Substitutions in a nanobody designed against Gar1

The target was the H/ACA RNA-protein complex protein Gar1 from Ignisphaera.

Target sequence: MVWQYCFCGVTSLTTKPLGSVIHVTKSNYVIVKLSESHELPHVGVEVVNANNEVIGKVIDIIGPTAQPFAVIKPLKHTVTSLLKPTSFLFYRIPRKSGKKGRRHEL

Starting nanobody, numbered sequentially along the chain: QVQLQESGGGLVQAGGSLRLSCAASGRTIYDLTVGWFRQAPGKEREFVATVLRRLDGIVYADFVKGRFTLSRDNAKNMVYLQMNSLKPEDTAVYYCGAKEDADGLDDPEDYDYWGQGTQVTVSS

This is the structural model for those sequences.
């Protein structure tokens, strides 16, 4: 449909690294040691695994400023049985439009 | 600057396997986010898989479903894409892309360096 072409680029998602799983709590929350990215995820962002499957959402950022951790509420309790310590997770946010400080040439 | 060269493409029957290679020069592959993308005729360049600079994090496109495996060999300055259980819909030119940050892992417009591509053709 012609209208689909008009909207494809406006709703793009971008995938960013979150960090490595270190622990699943007794209350079934996933604790993730955040990677050394210069941006922290916002509470509420959707978390995905290496296969781009949604596992849950960030509900809190905890720990010292030098080493923050994310607390993930899983989509279902069964999601956590597939996570191992050191599993690397990602999050998705809407891609910012525009070319703020970036140039792209192919 | 960074130069990338893909190899390993070819013709294969459905269900078969191919291993694509991306050779980098000019920079250490460890310091680059490196991804594979593909483009079929009449379609836009599509994300396949990316490995993060300096980390063990790898993310695959949803359609991969465990069929492809991305790996990095820092000693040889290479990234590999092992493609198993190939289907006719995997037919495309496969491109290796690279960039220096970790933003936008799955969008080809966020990648700064590109190879020339290698053709993969999967016959039914």
């Amino acid at each position: 449909m012609v209208w689909q072409y008009c909207f494809c680029g406006v709703t793009s998602l971008t995938t960013k690294p979150l960090g490595s799983v270190i622990h699943v709590t007794k209350s079934n929350y996933v604790i993730v040691k955040l990677s050394e990215s210069h941006e922290l995820p916002h509470v509420g962002v959707e978390v995905v695994n290496a296969n781009n499957e949604v596992i849950g959402k960030v509900i809190d950022i905890i720990g010292p400023t030098a080493q923050p951790f994310a607390v993930i509420k899983p989509l279902k309790h069964t999601v956590t049985s597939l996570l191992k310590p050191t599993s690397f997770l990602f999050y998705r946010i809407p891609r910012k439009s525009g070319k703020k400080g970036r140039r792209h040439e192919l | 600057q960074v130069q990338l060269q893909e190899s390993g493409g070819g013709l294969v029957q459905a269900g078969g396997s191919l291993r694509l290679s991306c050779a980098a020069s000019g920079r250490t592959i460890y310091d680059l986010t490196v991804g594979w993308f593909r483009q079929a005729p009449g379609k836009e360049r599509e994300f396949v898989a990316t490995v993060l600079r300096r980390l063990d994090g790898i993310v695959y496109a949803d359609f991969v479903k465990g069929r492809f495996t991305l790996s990095r060999d820092n000693a040889k300055n290479m990234v590999y894409l092992q493609m198993n259980s190939l289907k006719p819909e995997d037919t495309a030119v496969y491109y290796c892309g690279a960039k220096e940050d970790a933003d936008g892992l799955d969008d080809p417009e966020d990648y700064d360096y590109w190879g020339q591509g290698t053709q993969v053709t999967v016959s039914s």

All structures and effects described here came from computational prediction, not measurement, and may not reflect real binding.

The first step introduced I58V+E109S. The binder's Ile58, in CDR2, grazed target Ala50 and Phe90, while Glu109, in CDR3, had no steady contact. Predicted affinity was reduced, and the starting design remained the incumbent. The variant could not be placed confidently on the target, a result these sparse contacts did not explain.

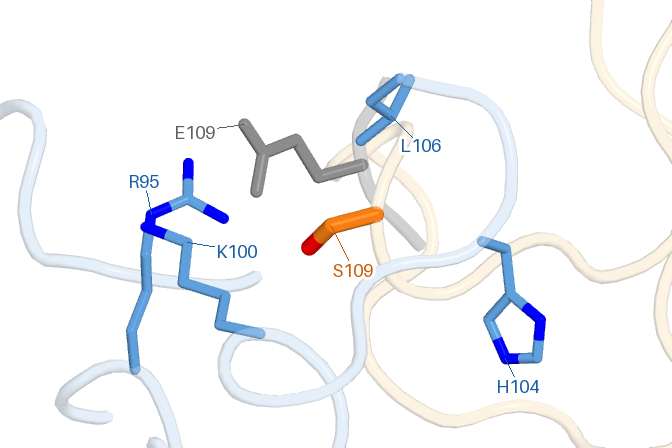
E109S with target Arg95, Lys100, His104 and Leu106, showing the old side chain in gray, the new one in orange and target residues in blue. Throughout, dashed lines are the polar contacts of just the one model drawn; the text goes by what most predictions agree on, which may be fewer bonds.

The next substitution, V59T, replaced a CDR2 valine that rested on target Phe90. Computed affinity went down, and Val59 was kept. No reliable pose emerged. Threonine resembles valine in shape but carries a hydroxyl, which probably suited the aromatic surface less well.

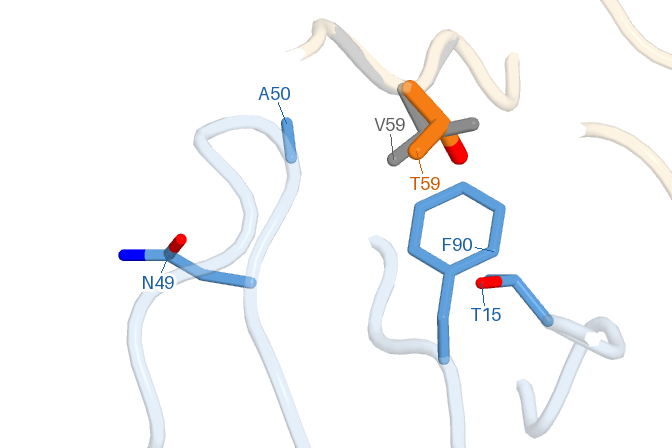
V59T, laid onto the earlier pose, with target Thr15, Asn49, Ala50 and Phe90.

G104T+D110N altered two CDR3 residues: Gly104, which brushed target Thr14 and Thr15, and Asp110, which formed a salt bridge with target Arg102. The variant's predicted affinity fell far below the incumbent's, and it was discarded. Its placement was uncertain. Crowding at the glycine or loss of the charge pair could have been responsible.

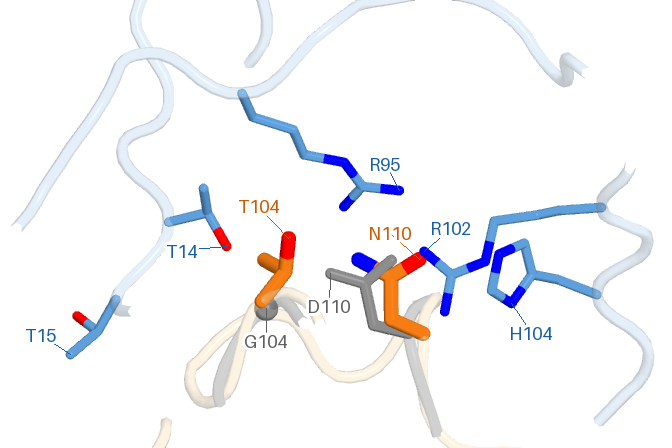
G104T+D110N, laid onto the earlier pose, with target Thr14, Thr15, Arg95, Arg102 and His104.

V59M+D107W replaced the valine on target Phe90 and a CDR3 aspartate that lay against target Arg95 in a salt bridge. Predicted affinity improved, and this variant became the incumbent. Met59 reached target Thr15 and Asn52 as well as Phe90. Trp107 lay against Ser12, Thr14 and Arg95 and hydrogen-bonded to the backbone of Leu13. Broader packing apparently outweighed the lost salt bridge, although neither substitution could be credited alone.

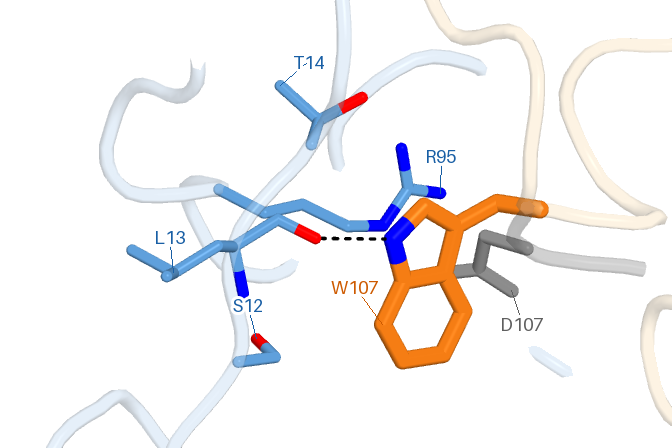
D107W with target Ser12, Leu13, Thr14 and Arg95.

In I58L+A102P, the residues replaced were the lightly contacting Ile58 and a CDR3 alanine resting on target Pro17. Computed affinity stayed about level, and the incumbent was retained. Leu58 still grazed target Ala50 and Phe90, and Pro102 only brushed Pro17, Glu36 and His38. Elsewhere, the binder's Leu105 gained packing on Pro17 and Asp106 on Thr15, while Asp110 lost a salt bridge it had been making with Arg95. These shifts may have cancelled out.

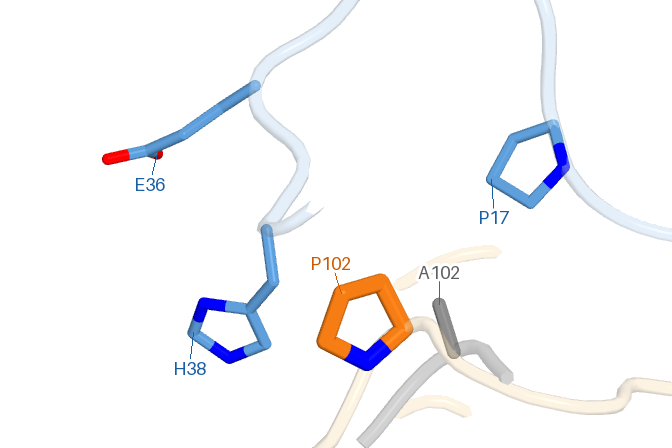
A102P with target Pro17, Glu36 and His38.

E109N changed a glutamate that made only glancing contact with target Arg95. The variant showed a large decrease in predicted affinity relative to the incumbent and was dropped. Asn109 had no steady contact, and the binder's Trp107 lost its hydrogen bond to target Leu13 and its packing on Thr14. The negative charge may have helped hold CDR3 beside the target's basic tail.

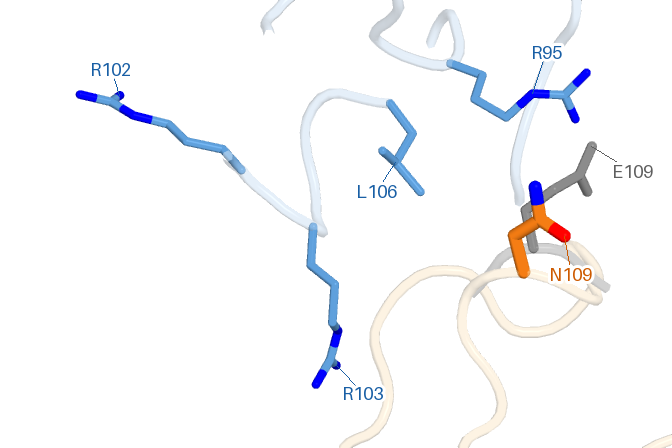
E109N with target Arg95, Arg102, Arg103 and Leu106.

M59V+W107E removed the methionine spanning target Thr15, Asn52 and Phe90 and the tryptophan lying along Ser12 to Thr14 and Arg95. Predicted affinity was reduced, so both residues were kept. Val59 touched only Phe90, and Glu107 met Thr14 and Arg95 without a salt bridge or the bond to Leu13. Added packing by the binder's Leu105 and Asp106 did not compensate, which again suggested that the larger pair covered this surface better.

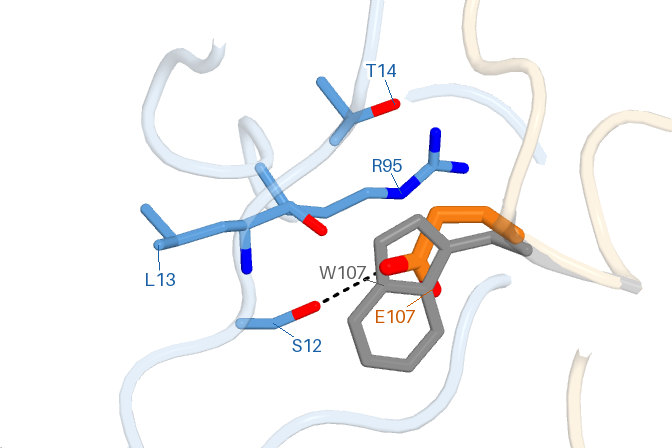
W107E with target Ser12, Leu13, Thr14 and Arg95.

M59F+L105F+D110R involved Met59, the Asp110 paired with target Arg95, and Leu105. This CDR3 leucine made a main-chain hydrogen bond with target Thr15 and nestled against Thr15, Lys16 and Phe90. Computed affinity dropped sharply, and the incumbent stood. No dependable complex was obtained. The rigid rings may have crowded each other near Phe90, or the new arginine may have repelled Arg95.

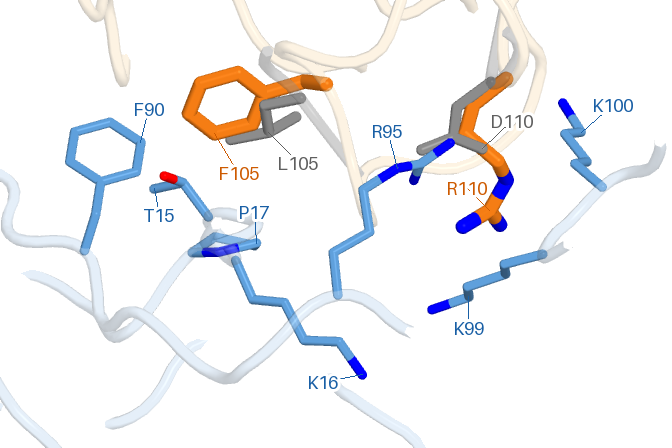
L105F+D110R, laid onto the earlier pose, with target Thr15, Lys16, Pro17, Phe90, Arg95, Lys99 and Lys100.

G57P replaced a CDR2 glycine that skimmed target Phe88 and Phe90. The variant roughly matched the incumbent in predicted affinity and was not adopted. Pro57 settled against Phe88. The binder's Leu105 gained contact with target Pro17 and Asp106 with Thr14 and Thr15, while Met59 lost Asn52. A compact ring thus seemed to be tolerated without net benefit.

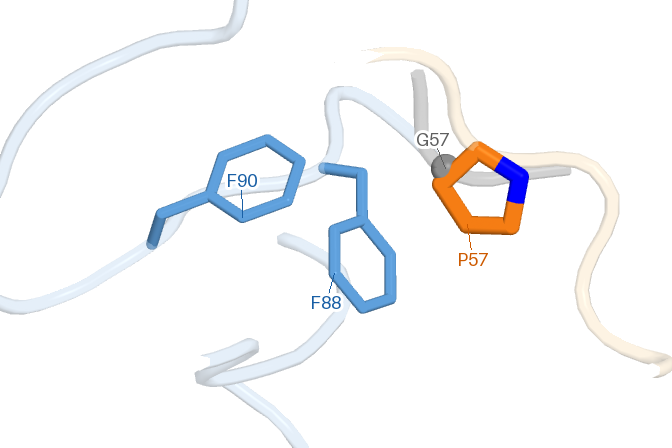
G57P with target Phe88 and Phe90.

G104L+D106Y+W107Y changed the CDR3 stretch running alongside target Ser12 to Thr15. Gly104 touched it lightly, Asp106 hydrogen-bonded to the backbone and side chain of Thr15, and Trp107 supplied packing and the bond to Leu13. Predicted affinity was greatly reduced, and none of the substitutions was kept. The pose was unresolved, plausibly because bulk at 104 and 106 obstructed the close approach of the two chains.

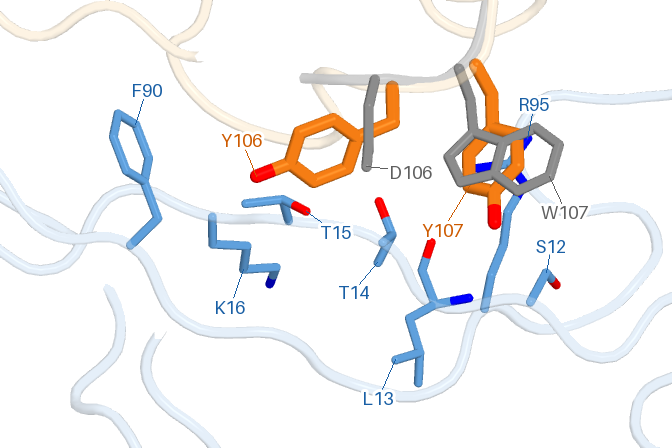
D106Y+W107Y, laid onto the earlier pose, with target Ser12 to Lys16, Phe90 and Arg95.

G57W returned to the glycine beside target Phe88 and Phe90. Computed affinity fell steeply, and Gly57 remained. Trp57 lay against Phe88, as proline had. The binder's Leu105 exchanged target Lys16 for Pro17, and Asp103 gained packing on Lys16. These small shifts did not account for the loss, though the indole may have been too large to fit without straining the loop.

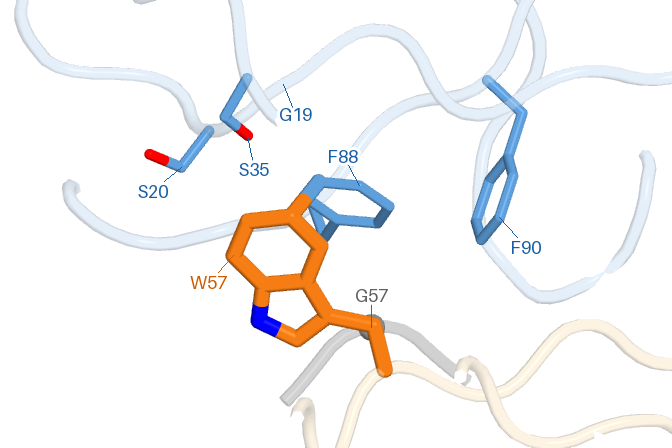
G57W with target Gly19, Ser20, Ser35, Phe88 and Phe90.

G57K+M59K+Y111K put lysines in place of that glycine, the methionine on target Phe90, and a CDR3 tyrosine with no steady contact. The variant was far below the incumbent in predicted affinity and was set aside. It had no convincing placement. Charged groups would probably be poorly accommodated against the phenylalanines, and the nearby target Lys16 might have repelled them.

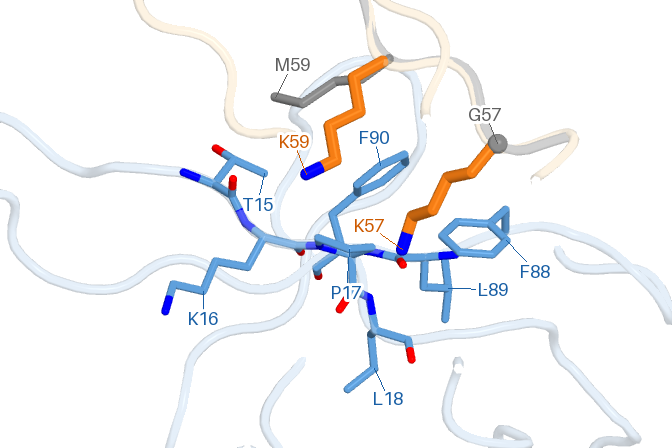
G57K+M59K, laid onto the earlier pose, with target Thr15 to Leu18 and Phe88 to Phe90.

D106N replaced the aspartate bonded to the backbone and side chain of target Thr15 with its neutral amide. Predicted affinity improved, and the variant became the incumbent. Asn106 hydrogen-bonded to the backbone of both Leu13 and Thr15. The binder's Leu105 gained packing on target Pro17, while Ala102 lost it and Leu52 lost Phe90. An amide can donate as well as accept hydrogen bonds, which probably matched the exposed strand edge better than a carboxylate.

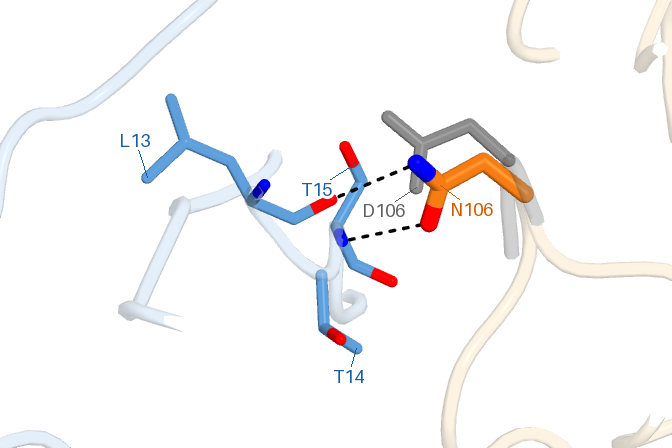
D106N with target Leu13, Thr14 and Thr15.

D103E+N106Y+W107F altered that asparagine, the CDR3 aspartate paired with target Lys16, and Trp107, which now hydrogen-bonded to both Leu13 and Thr14. Computed affinity went down markedly, and the incumbent was unchanged. The binding position could not be established. Phenylalanine lacks tryptophan's hydrogen-bond donor and tyrosine is much bulkier than asparagine, so the fit along the strand may have failed, although the longer acid could also have contributed.

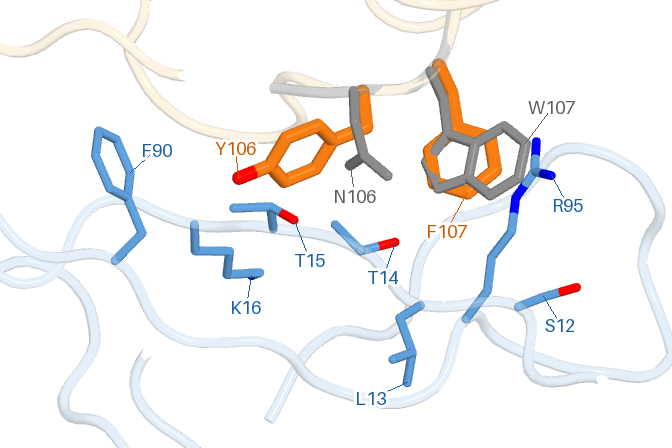
N106Y+W107F, laid onto the earlier pose, with target Ser12 to Lys16, Phe90 and Arg95.

R53Y+L55V+D56N lay within CDR2, where Leu55 rested on target Phe88 and neither Arg53 nor Asp56 had a steady contact. Predicted affinity increased relative to the incumbent, and all three substitutions were carried forward. Val55 still met Phe88, while Tyr53 and Asn56 made no lasting contact. The binder's Ala102 regained target Pro17, and Met59 lost Asn52. The contacts did not explain the gain, which may have reflected the loop's shape or its loss of charged residues.

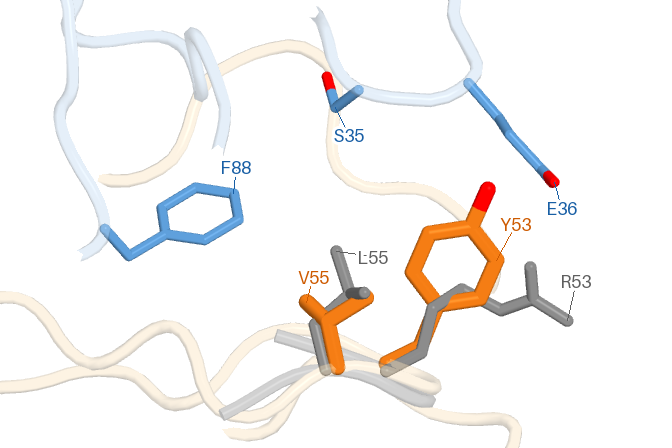
R53Y+L55V with target Ser35, Glu36 and Phe88.

I58P+E109K+D110G replaced the peripheral Ile58 and two acids near target Arg95, with which Glu109 now formed a salt bridge and Asp110 made slight contact. Predicted affinity was much reduced, and the variant was discarded. No trustworthy pose was found. Charge reversal beside the basic tail was a likely cause, though proline and glycine could also have disturbed the backbone.

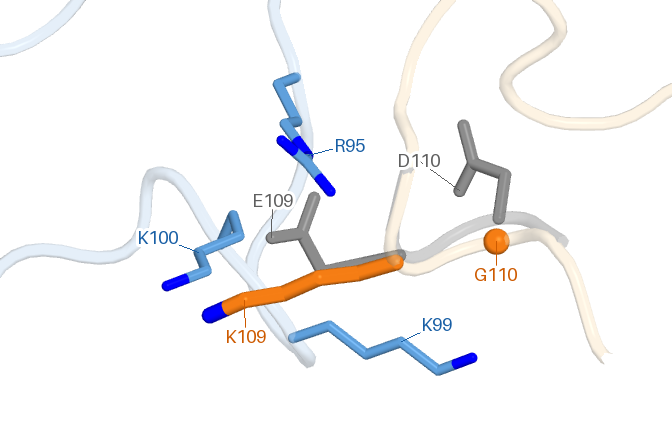
E109K+D110G, laid onto the earlier pose, with target Arg95, Lys99 and Lys100.

I58M+N106Q+W107Y changed Ile58, the asparagine bonded to the backbone of target Leu13 and Thr15, and the tryptophan covering Ser12 to Thr14 and Arg95. Computed affinity dropped heavily, and the incumbent was kept. Met58 still only grazed the target. Gln106 bonded to Thr15 but no longer to the backbone, and Tyr107 kept the Leu13 bond but packed only on Arg95. The binder's Leu105 lost its main-chain bond to Thr15 and its packing on Lys16 and Pro17. CDR3 appeared to have loosened from the strand, and new contacts from Tyr53 and Val55 around target Ser37 and His38 did not make up for it.

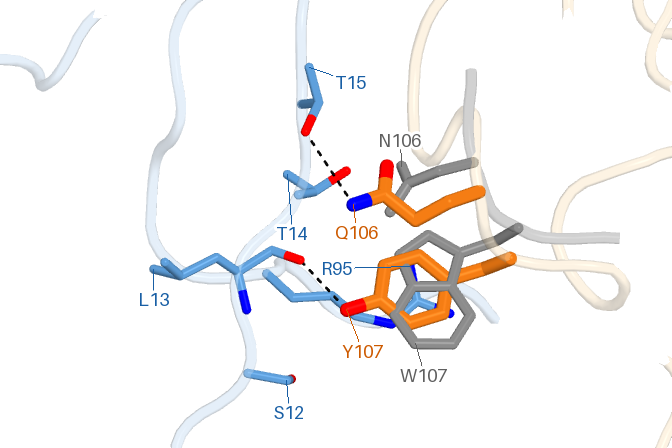
N106Q+W107Y with target Ser12, Leu13, Thr14, Thr15 and Arg95.

The best design overall carried R53Y+L55V+D56N+V59M+D106N+D107W. Its predicted affinity was far above that of the start, and its interface was modelled with confidence.

Final sequence: QVQLQESGGGLVQAGGSLRLSCAASGRTIYDLTVGWFRQAPGKEREFVATVLYRVNGIMYADFVKGRFTLSRDNAKNMVYLQMNSLKPEDTAVYYCGAKEDADGLNWPEDYDYWGQGTQVTVSS

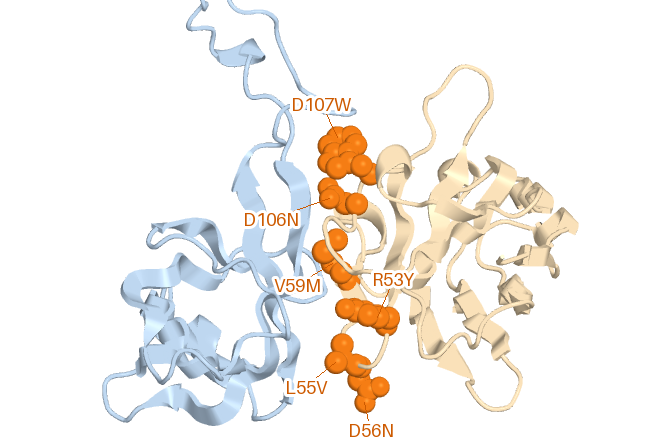
The final complex, with the target in pale blue, the binder in pale orange and side chains that differ from the start as orange spheres.

The predictions favored a binder whose CDR3 followed the target strand from Leu13 to Pro17. Leu105 paired with the main chain of Thr15, a short amide at 106 bonded to the strand's backbone, and tryptophan at 107 combined a hydrogen bond with broad packing that extended to Arg95. The target's Pro17, Phe88 and Phe90 were best met by aliphatic side chains, here the binder's Leu52, Val55, Met59, Ala102 and Leu105, while framework Tyr60 made a main-chain bond with target Ala50. Acids at 103 and 109 complemented target Lys16 and Arg95, although Asp103 also lay near the like charge of target Glu39.

The predictions disfavored tryptophan at 57, threonine at 59 and loss of the acid at 109, each tested alone. With less certainty, because the substitutions came in groups, they also argued against larger residues at 104 to 106, smaller rings at 107, and positive charges facing the target's phenylalanines or its basic tail.